Mutations in a nanobody directed at a DUF905 domain-containing protein

Target, a DUF905 domain-containing protein from Enterobacteriaceae: MKQHIAAIIREYNTPTVTVEVANTDRYDSEQIEIRQIVDGRLIWRAWDYEAGFENDLHRELAYYHIPA

Starting nanobody, numbered sequentially along the chain: QVQLVESGGGLAQAGGSLRLSCAASGRTDSINFMAWFRQPPGKEREFVAAGSWNMRKTYYADSVKGRFTISRDNAKNTVYLQMNSLKPEDTAVYYCAAVAWADEDSLRQQAYWGQGTQVTVSS

In silico complex, binder last:
């Protein structure tokens, strides 16, 4: 997982979901998936080259964030 | 890669206390979070509490804040849920869960589940 993506994930406390690199391509792009742990249901999927990827990742993780 | 076994469930009176245990084994160095979930009768499984593996950060559902405490025994790889001021609505099967990296490259997080332990709180 690319360091800038991992850094975003670490900003959030999301013990109810898993984050994974579901796919890569020949250009080392990473497709990120977020799934619920209770049933494995897909919440969100995007390639890291998509416009607005980082903002969208922040938004999805913030929705599942549990404040300390 | 990670195995979890819950224990400590049983019958309690309202206002009483129970302590649940979750023994973790396998690749415990891959664990990011330990969590407790519960499934009340006829309902979906719901979040109760979680902590980072070293328990420096802990998180609670609003319904249990101030009553339940998650902790870990560093020597035993055992996570606890101390449940105080129990209410009949706390009646559920309680599940321990771990969110861990499935591989050394940190490409995928995976959830691991225990088999559950029944907690019954009578009025």
């Amino acid at each position: 997982m690319k360091q800038h993506i991992a850094a975003i994930i670490r900003e959030y406390n999301t013990p109810t979901v898993t984050v994974e690199v579901a796919n890569t391509d020949r250009y080392d792009s990473e497709q990120i998936e977020i799934r619920q742990i209770v049933d494995g249901r897909l919440i969100w999927r995007a390639w890291d080259y998509e416009a607005g990827f980082e903002n969208d990742l922040h938004r999805e993780l913030a929705y599942y964030h549990i404040p300390a | 890669q990670v195995q979890l076994v819950e224990s400590g469930g049983g019958l309690a009176q309202a206002g009483g206390s129970l302590r649940l245990s979750c023994a973790a084994s396998g690749r415990t160095d891959s664990i990011n979070f330990m969590a407790w979930f519960r499934q009340p009768p006829g309902k979906e499984r719901e979040f109760v509490a979680a902590g980072s593996w070293n328990m420096r950060k802990t998180y609670y559902a609003d319904s249990v804040k101030g009553r339940f405490t998650i902790s870990r025994d560093n020597a035993k790889n055992t996570v606890y849920l101390q449940m105080n001021s129990l209410k009949p609505e706390d009646t559920a099967v309680y599940y321990c869960a771990a969110v861990a990296w499935a591989d050394e490259d940190s490409l995928r997080q995976q959830a691991y589940w225990g088999q559950g332990t029944q907690v019954t709180v009578s009025s």

All structures and binding outcomes here are computational predictions, and none comes from measurement.

1. The first variant changes nanobody Phe33 to Ser in CDR1, where the ring lies against target loop residues Asn13 and Pro15. It scores above the starting sequence and becomes the working design. The pose shifts: Ser33 keeps only Pro15, and nanobody Tyr59 loses target Asn13 and Ala68. In exchange, nanobody Asn32 hydrogen-bonds to the backbone of target Tyr12, Ser52 meets target Asn13, and Lys57 meets target Pro67. Removing the ring probably lets CDR1 settle closer to the loop.

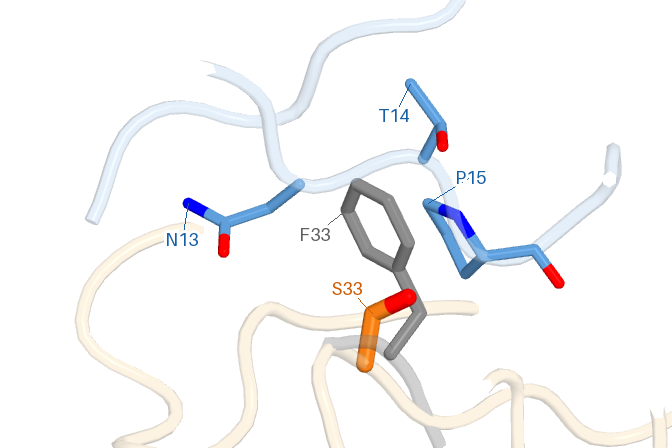
Phe33 to Ser beside target Asn13 and Pro15, with the old binder overlaid on the new pose (old side chain gray, new orange, target residues blue). Only one of the repeated predictions is pictured each time, with dashes for its possible hydrogen bonds; a bond that most other predictions lack is treated as absent in the text.

2. Asn32 to Ser shortens a CDR1 residue that hydrogen-bonds to target Asn13 and the backbone of Tyr12 and Thr14. The variant scores about level with the working design, which keeps Asn32. Serine only grazes Asn13, so these hydrogen bonds appear to add little.

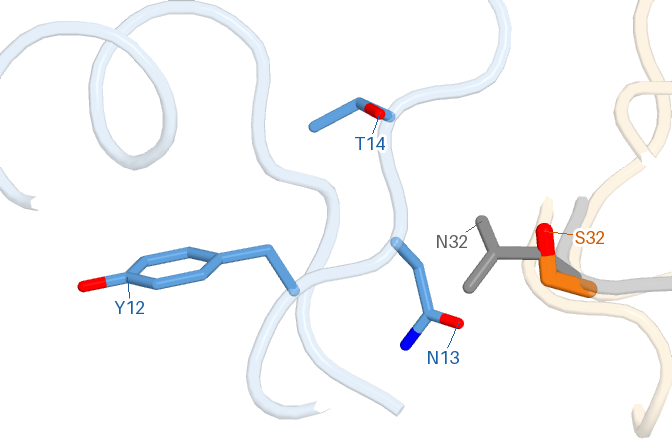
Asn32 to Ser near target Tyr12, Asn13 and Thr14.

3. Ser33 to Ile puts a branched hydrocarbon at the contact with target Pro15. Predicted binding is far worse, and the model cannot place the nanobody reliably. Branching close to the backbone may crowd the loop.

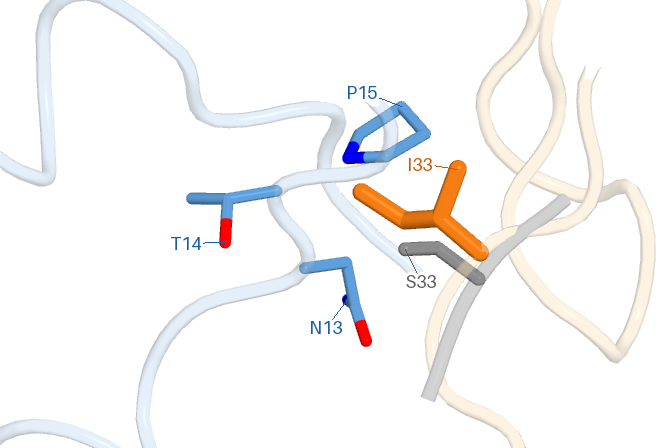
Ser33 to Ile, overlaid on the earlier pose, near target Asn13 and Pro15.

4. In CDR3, Val99 to His replaces a residue nestled against target Pro15, Thr18 and Ile37. This variant scores far below the working design and has no dependable docking. A larger, polar ring probably suits this compact, mostly nonpolar site poorly.

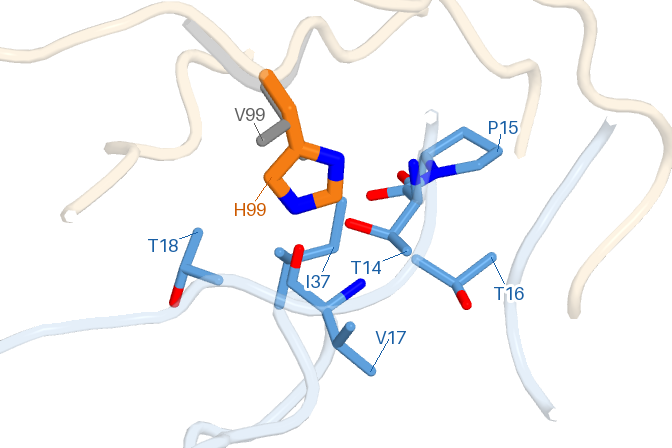
Val99 to His, overlaid on the earlier pose, among target Pro15, Thr18 and Ile37.

5. Ser52 to Asn in CDR2 is combined with Gln109 to Asn in CDR3. Ser52 touches target Asn13, while Gln109 lies along the strand at target Thr18 and Val19, hydrogen-bonding to the Val19 backbone. By the model, the variant is much less likely to bind, and its placement is uncertain. Crowding at 52 or a shorter reach at 109 could be responsible, but the pair cannot be separated.

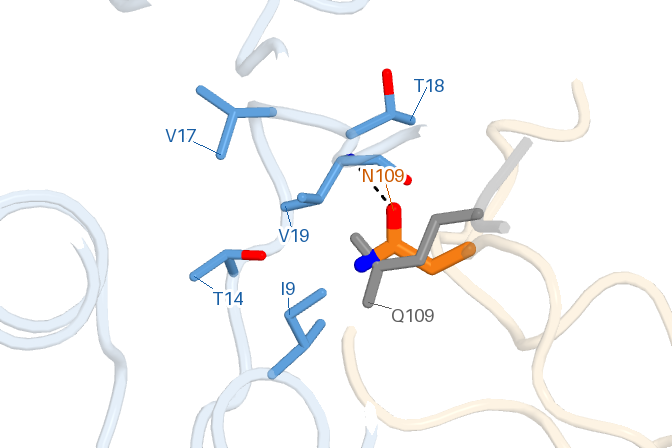
Gln109 to Asn beside target Thr18 and Val19.

6. Gly51 to Asp adds a side chain where CDR2 only brushes target Ile66. The score falls far below that of the working design, with no credible complex. A carboxylate may be hard to accommodate near isoleucine, or may disturb the nanobody's own fold.

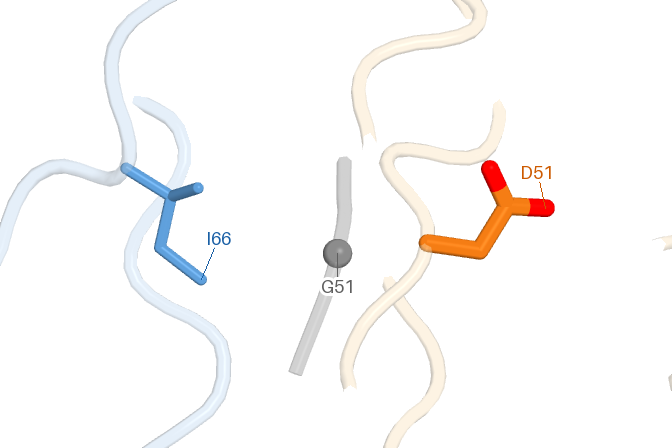
Gly51 to Asp near target Ile66.

7. Ser33 to Glu and Ser52 to Asp introduce acids at the contacts with target Pro15 and Asn13, respectively. The pair is predicted to bind far more weakly, and no trustworthy orientation emerges. Partly burying charge against an uncharged stretch of loop is a plausible cost, though neither mutation is tested alone.

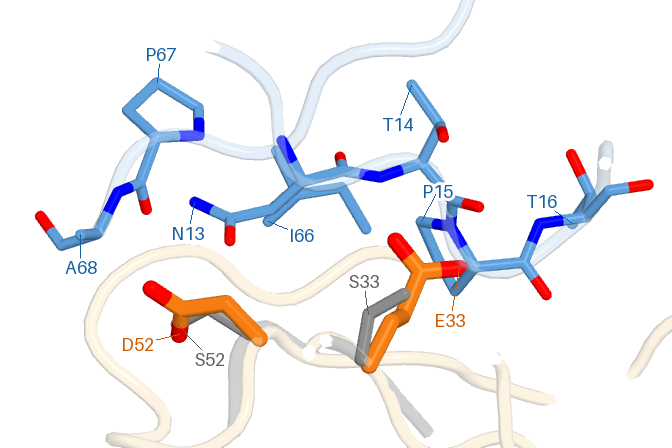
Ser33 to Glu and Ser52 to Asp, overlaid on the earlier pose, near target Asn13, Pro15 and Ile66.

8. Ala35 to Leu enlarges a CDR1 residue that sits just within reach of target Pro15. The variant scores far lower and fails to dock convincingly. The slight original contact evidently need not mean there is room for leucine.

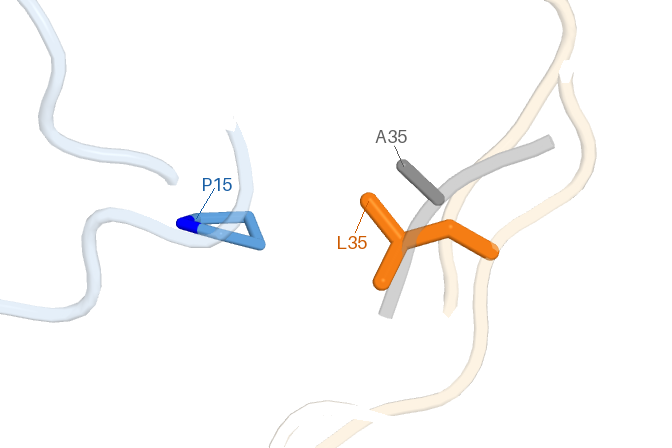
Ala35 to Leu near target Pro15.

9. At the base of CDR3, Ala97 to Gln alters a glancing contact with target Ile37. Binding is much less likely by the model, which settles on no clear arrangement. A long polar side chain may be out of place at the edge of this hydrophobic patch.

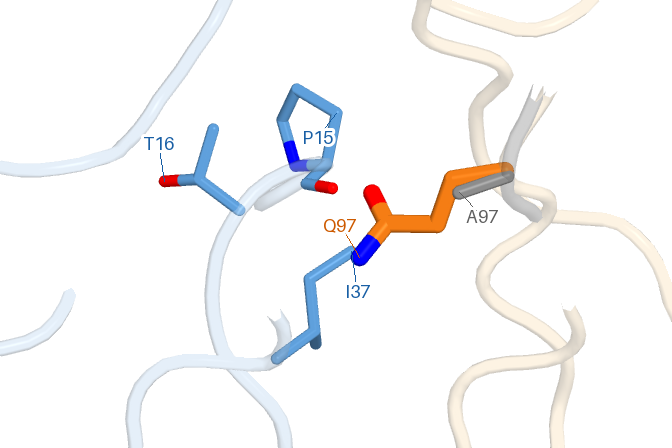
Ala97 to Gln, overlaid on the earlier pose, near target Pro15, Thr16 and Ile37.

10. Gln109 to Leu removes the amide from the residue that rests on target Thr18 and Val19 and hydrogen-bonds to the Val19 backbone. The variant is predicted to bind far more tightly and becomes the working design. Leu109 loses the side-chain hydrogen bond, keeps the backbone pairing with Val19, and packs against Val19 and the target helix at Ile9. Nanobody Leu107 gains target Ile5 and Val21, and Arg108 forms a salt bridge with target Glu20, while Val99 leaves target Thr18. Leucine likely suits the nonpolar groove between helix and strand better than glutamine does.

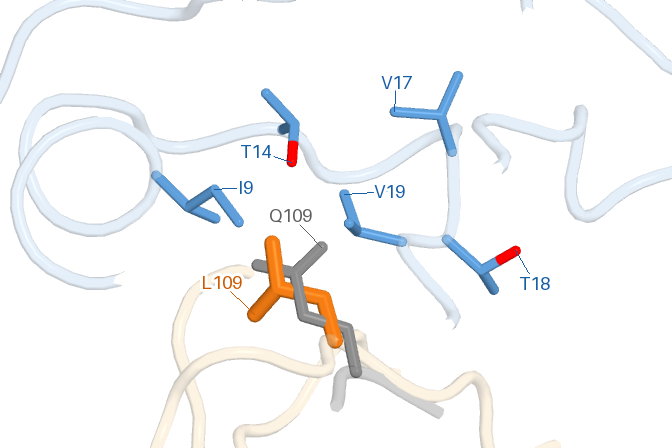
Gln109 to Leu among target Ile9, Thr18 and Val19.

11. Trp101 to Phe and Leu107 to Val trim two CDR3 residues facing the target helix. Trp101 contacts Ile9 and Arg10, and Leu107 contacts Ile5, Ala6, Ile9 and the strand residue Val21. Together the mutations score above the working design, and both are carried forward. The smaller residues keep those contacts except Val21, and the backbones of nanobody Asp103 and Ser106 gain hydrogen bonds to target Arg10. The Arg108 salt bridge and the Leu109 contact with target Ile9 disappear. CDR3 may fit more snugly around the helix, but neither mutation can be credited individually.

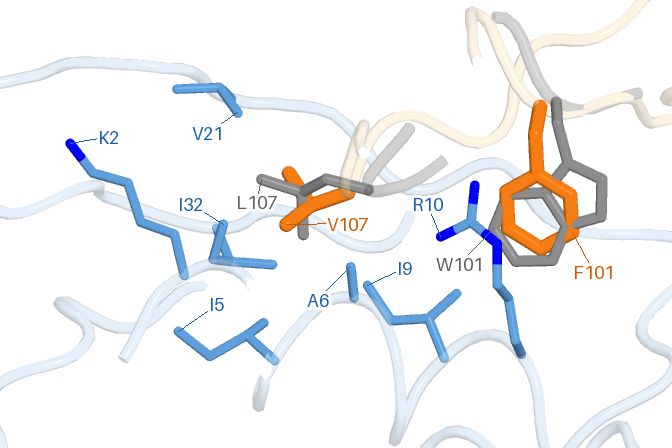
Trp101 to Phe and Leu107 to Val near target Ile5, Ala6, Ile9, Arg10 and Val21.

12. Phe101 to Ser takes away the ring lying on target Ile9 and Arg10. The model predicts much weaker binding and offers no reliable complex. Unlike tryptophan or phenylalanine, serine is probably too small and polar to cover this helical surface.

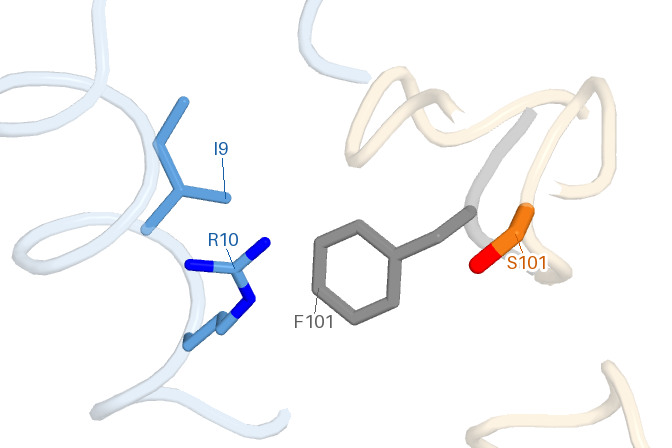
Phe101 to Ser beside target Ile9 and Arg10.

13. Val99 to Phe places an aromatic ring at a position that now contacts only target Pro15. The variant scores far below the working design, with its binding mode unresolved. Since nonpolar phenylalanine fares poorly just as histidine does, limited space is the likelier explanation.

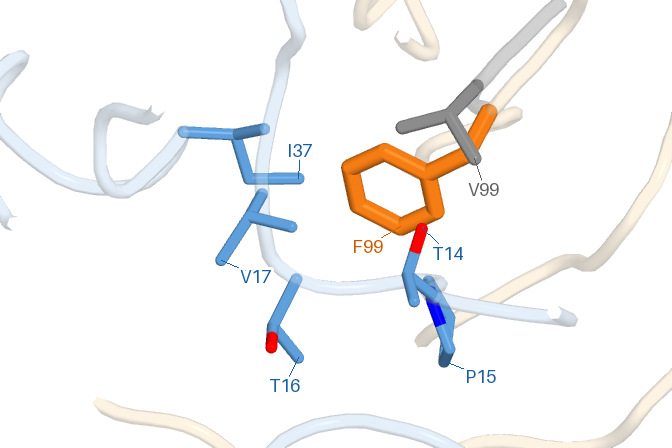
Val99 to Phe, overlaid on the earlier pose, near target Pro15 and Ile37.

14. Ala111 to Val adds two methyl groups to a CDR3 residue resting on target Ile37. Predicted binding improves, and this variant becomes the working design. Val111 holds Ile37 and also reaches Thr18, probably filling a small gap. Elsewhere, the backbone of nanobody Asn32 hydrogen-bonds to target Asn13, framework Phe37 meets target Thr16, and Lys57 meets target His65.

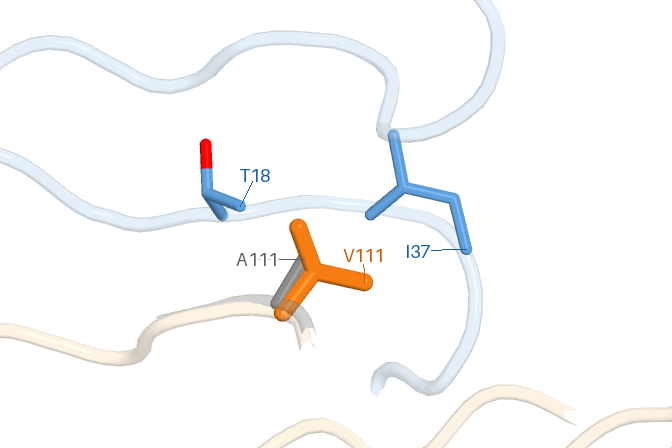
Ala111 to Val beside target Thr18 and Ile37.

15. Leu109 to Phe enlarges the residue that packs on target Val19 and pairs with its backbone. The variant is much less likely to bind, by the model, and cannot be positioned with confidence. The groove accepts glutamine and favors leucine, but seems too narrow for a rigid ring.

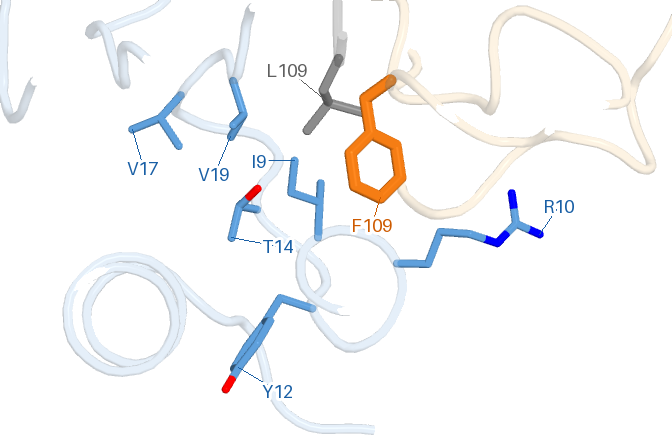
Leu109 to Phe near target Ile9, Val17 and Val19.

16. Ser33 to Thr adds one methyl group next to target Pro15. It scores below the working design, so serine stays. Thr33 touches both Asn13 and Pro15, but nanobody Ser52 loses target Asn13 and Phe37 loses target Thr16. As with isoleucine, branching may hold the loop away. Size alone is not the explanation, since the original phenylalanine docks in a different pose.

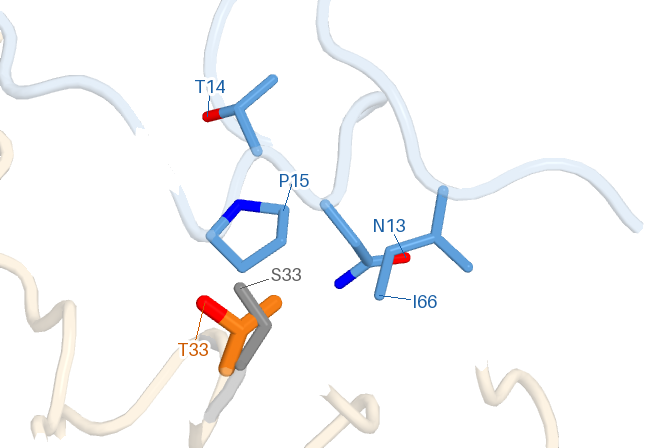
Ser33 to Thr beside target Asn13 and Pro15.

17. Val99 to Arg brings a long, charged side chain to the contact with target Pro15. Binding is predicted to be far worse, with no well-defined complex. This again points to a confined site, with buried charge a possible further cost.

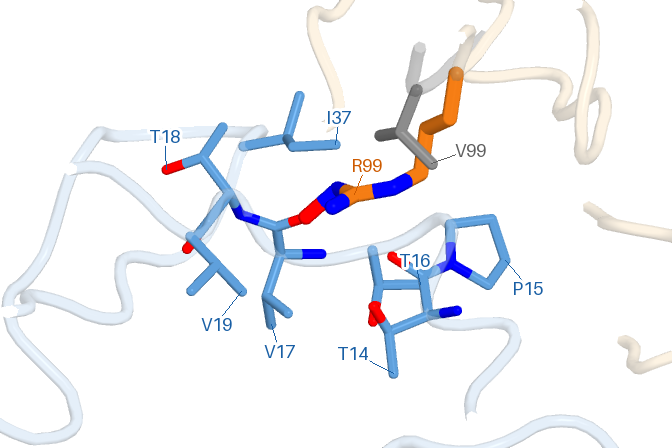
Val99 to Arg, overlaid on the earlier pose, near target Pro15, Thr18 and Ile37.

The best design is variant 14, which carries Phe33 to Ser, Trp101 to Phe, Leu107 to Val, Gln109 to Leu and Ala111 to Val. It scores far above the starting nanobody, and its interface is predicted with confidence.

Final sequence: QVQLVESGGGLAQAGGSLRLSCAASGRTDSINSMAWFRQPPGKEREFVAAGSWNMRKTYYADSVKGRFTISRDNAKNTVYLQMNSLKPEDTAVYYCAAVAFADEDSVRLQVYWGQGTQVTVSS

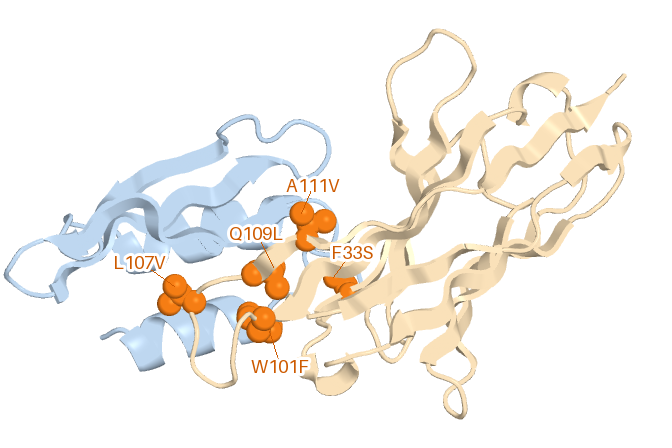
The final complex, with the target pale blue, the nanobody pale orange and the mutated side chains as orange spheres.

Against this target, the predictions favor a CDR3 with closely fitted nonpolar side chains. Leucine at 109 packs on target Val19 while pairing with its backbone. An aromatic residue at 101 and an aliphatic one at 107 cover the helix from Ile5 to Arg10, with the CDR3 backbone hydrogen-bonding to Arg10. Valine at 111 spans target Thr18 and Ile37, beside nanobody framework residues Phe37 and Trp113, which cover target Ile37 and Val38.

Around target Pro15 and its neighbors, the model prefers compact nanobody residues: serine at 33, valine at 99, alanine at 35 and 97, and glycine at 51. It disfavors branching at 33, larger or charged replacements at the other compact positions, a ring at 109 and loss of the ring at 101. Good packing appears to count for more than the side-chain hydrogen bonds at 32 and 109.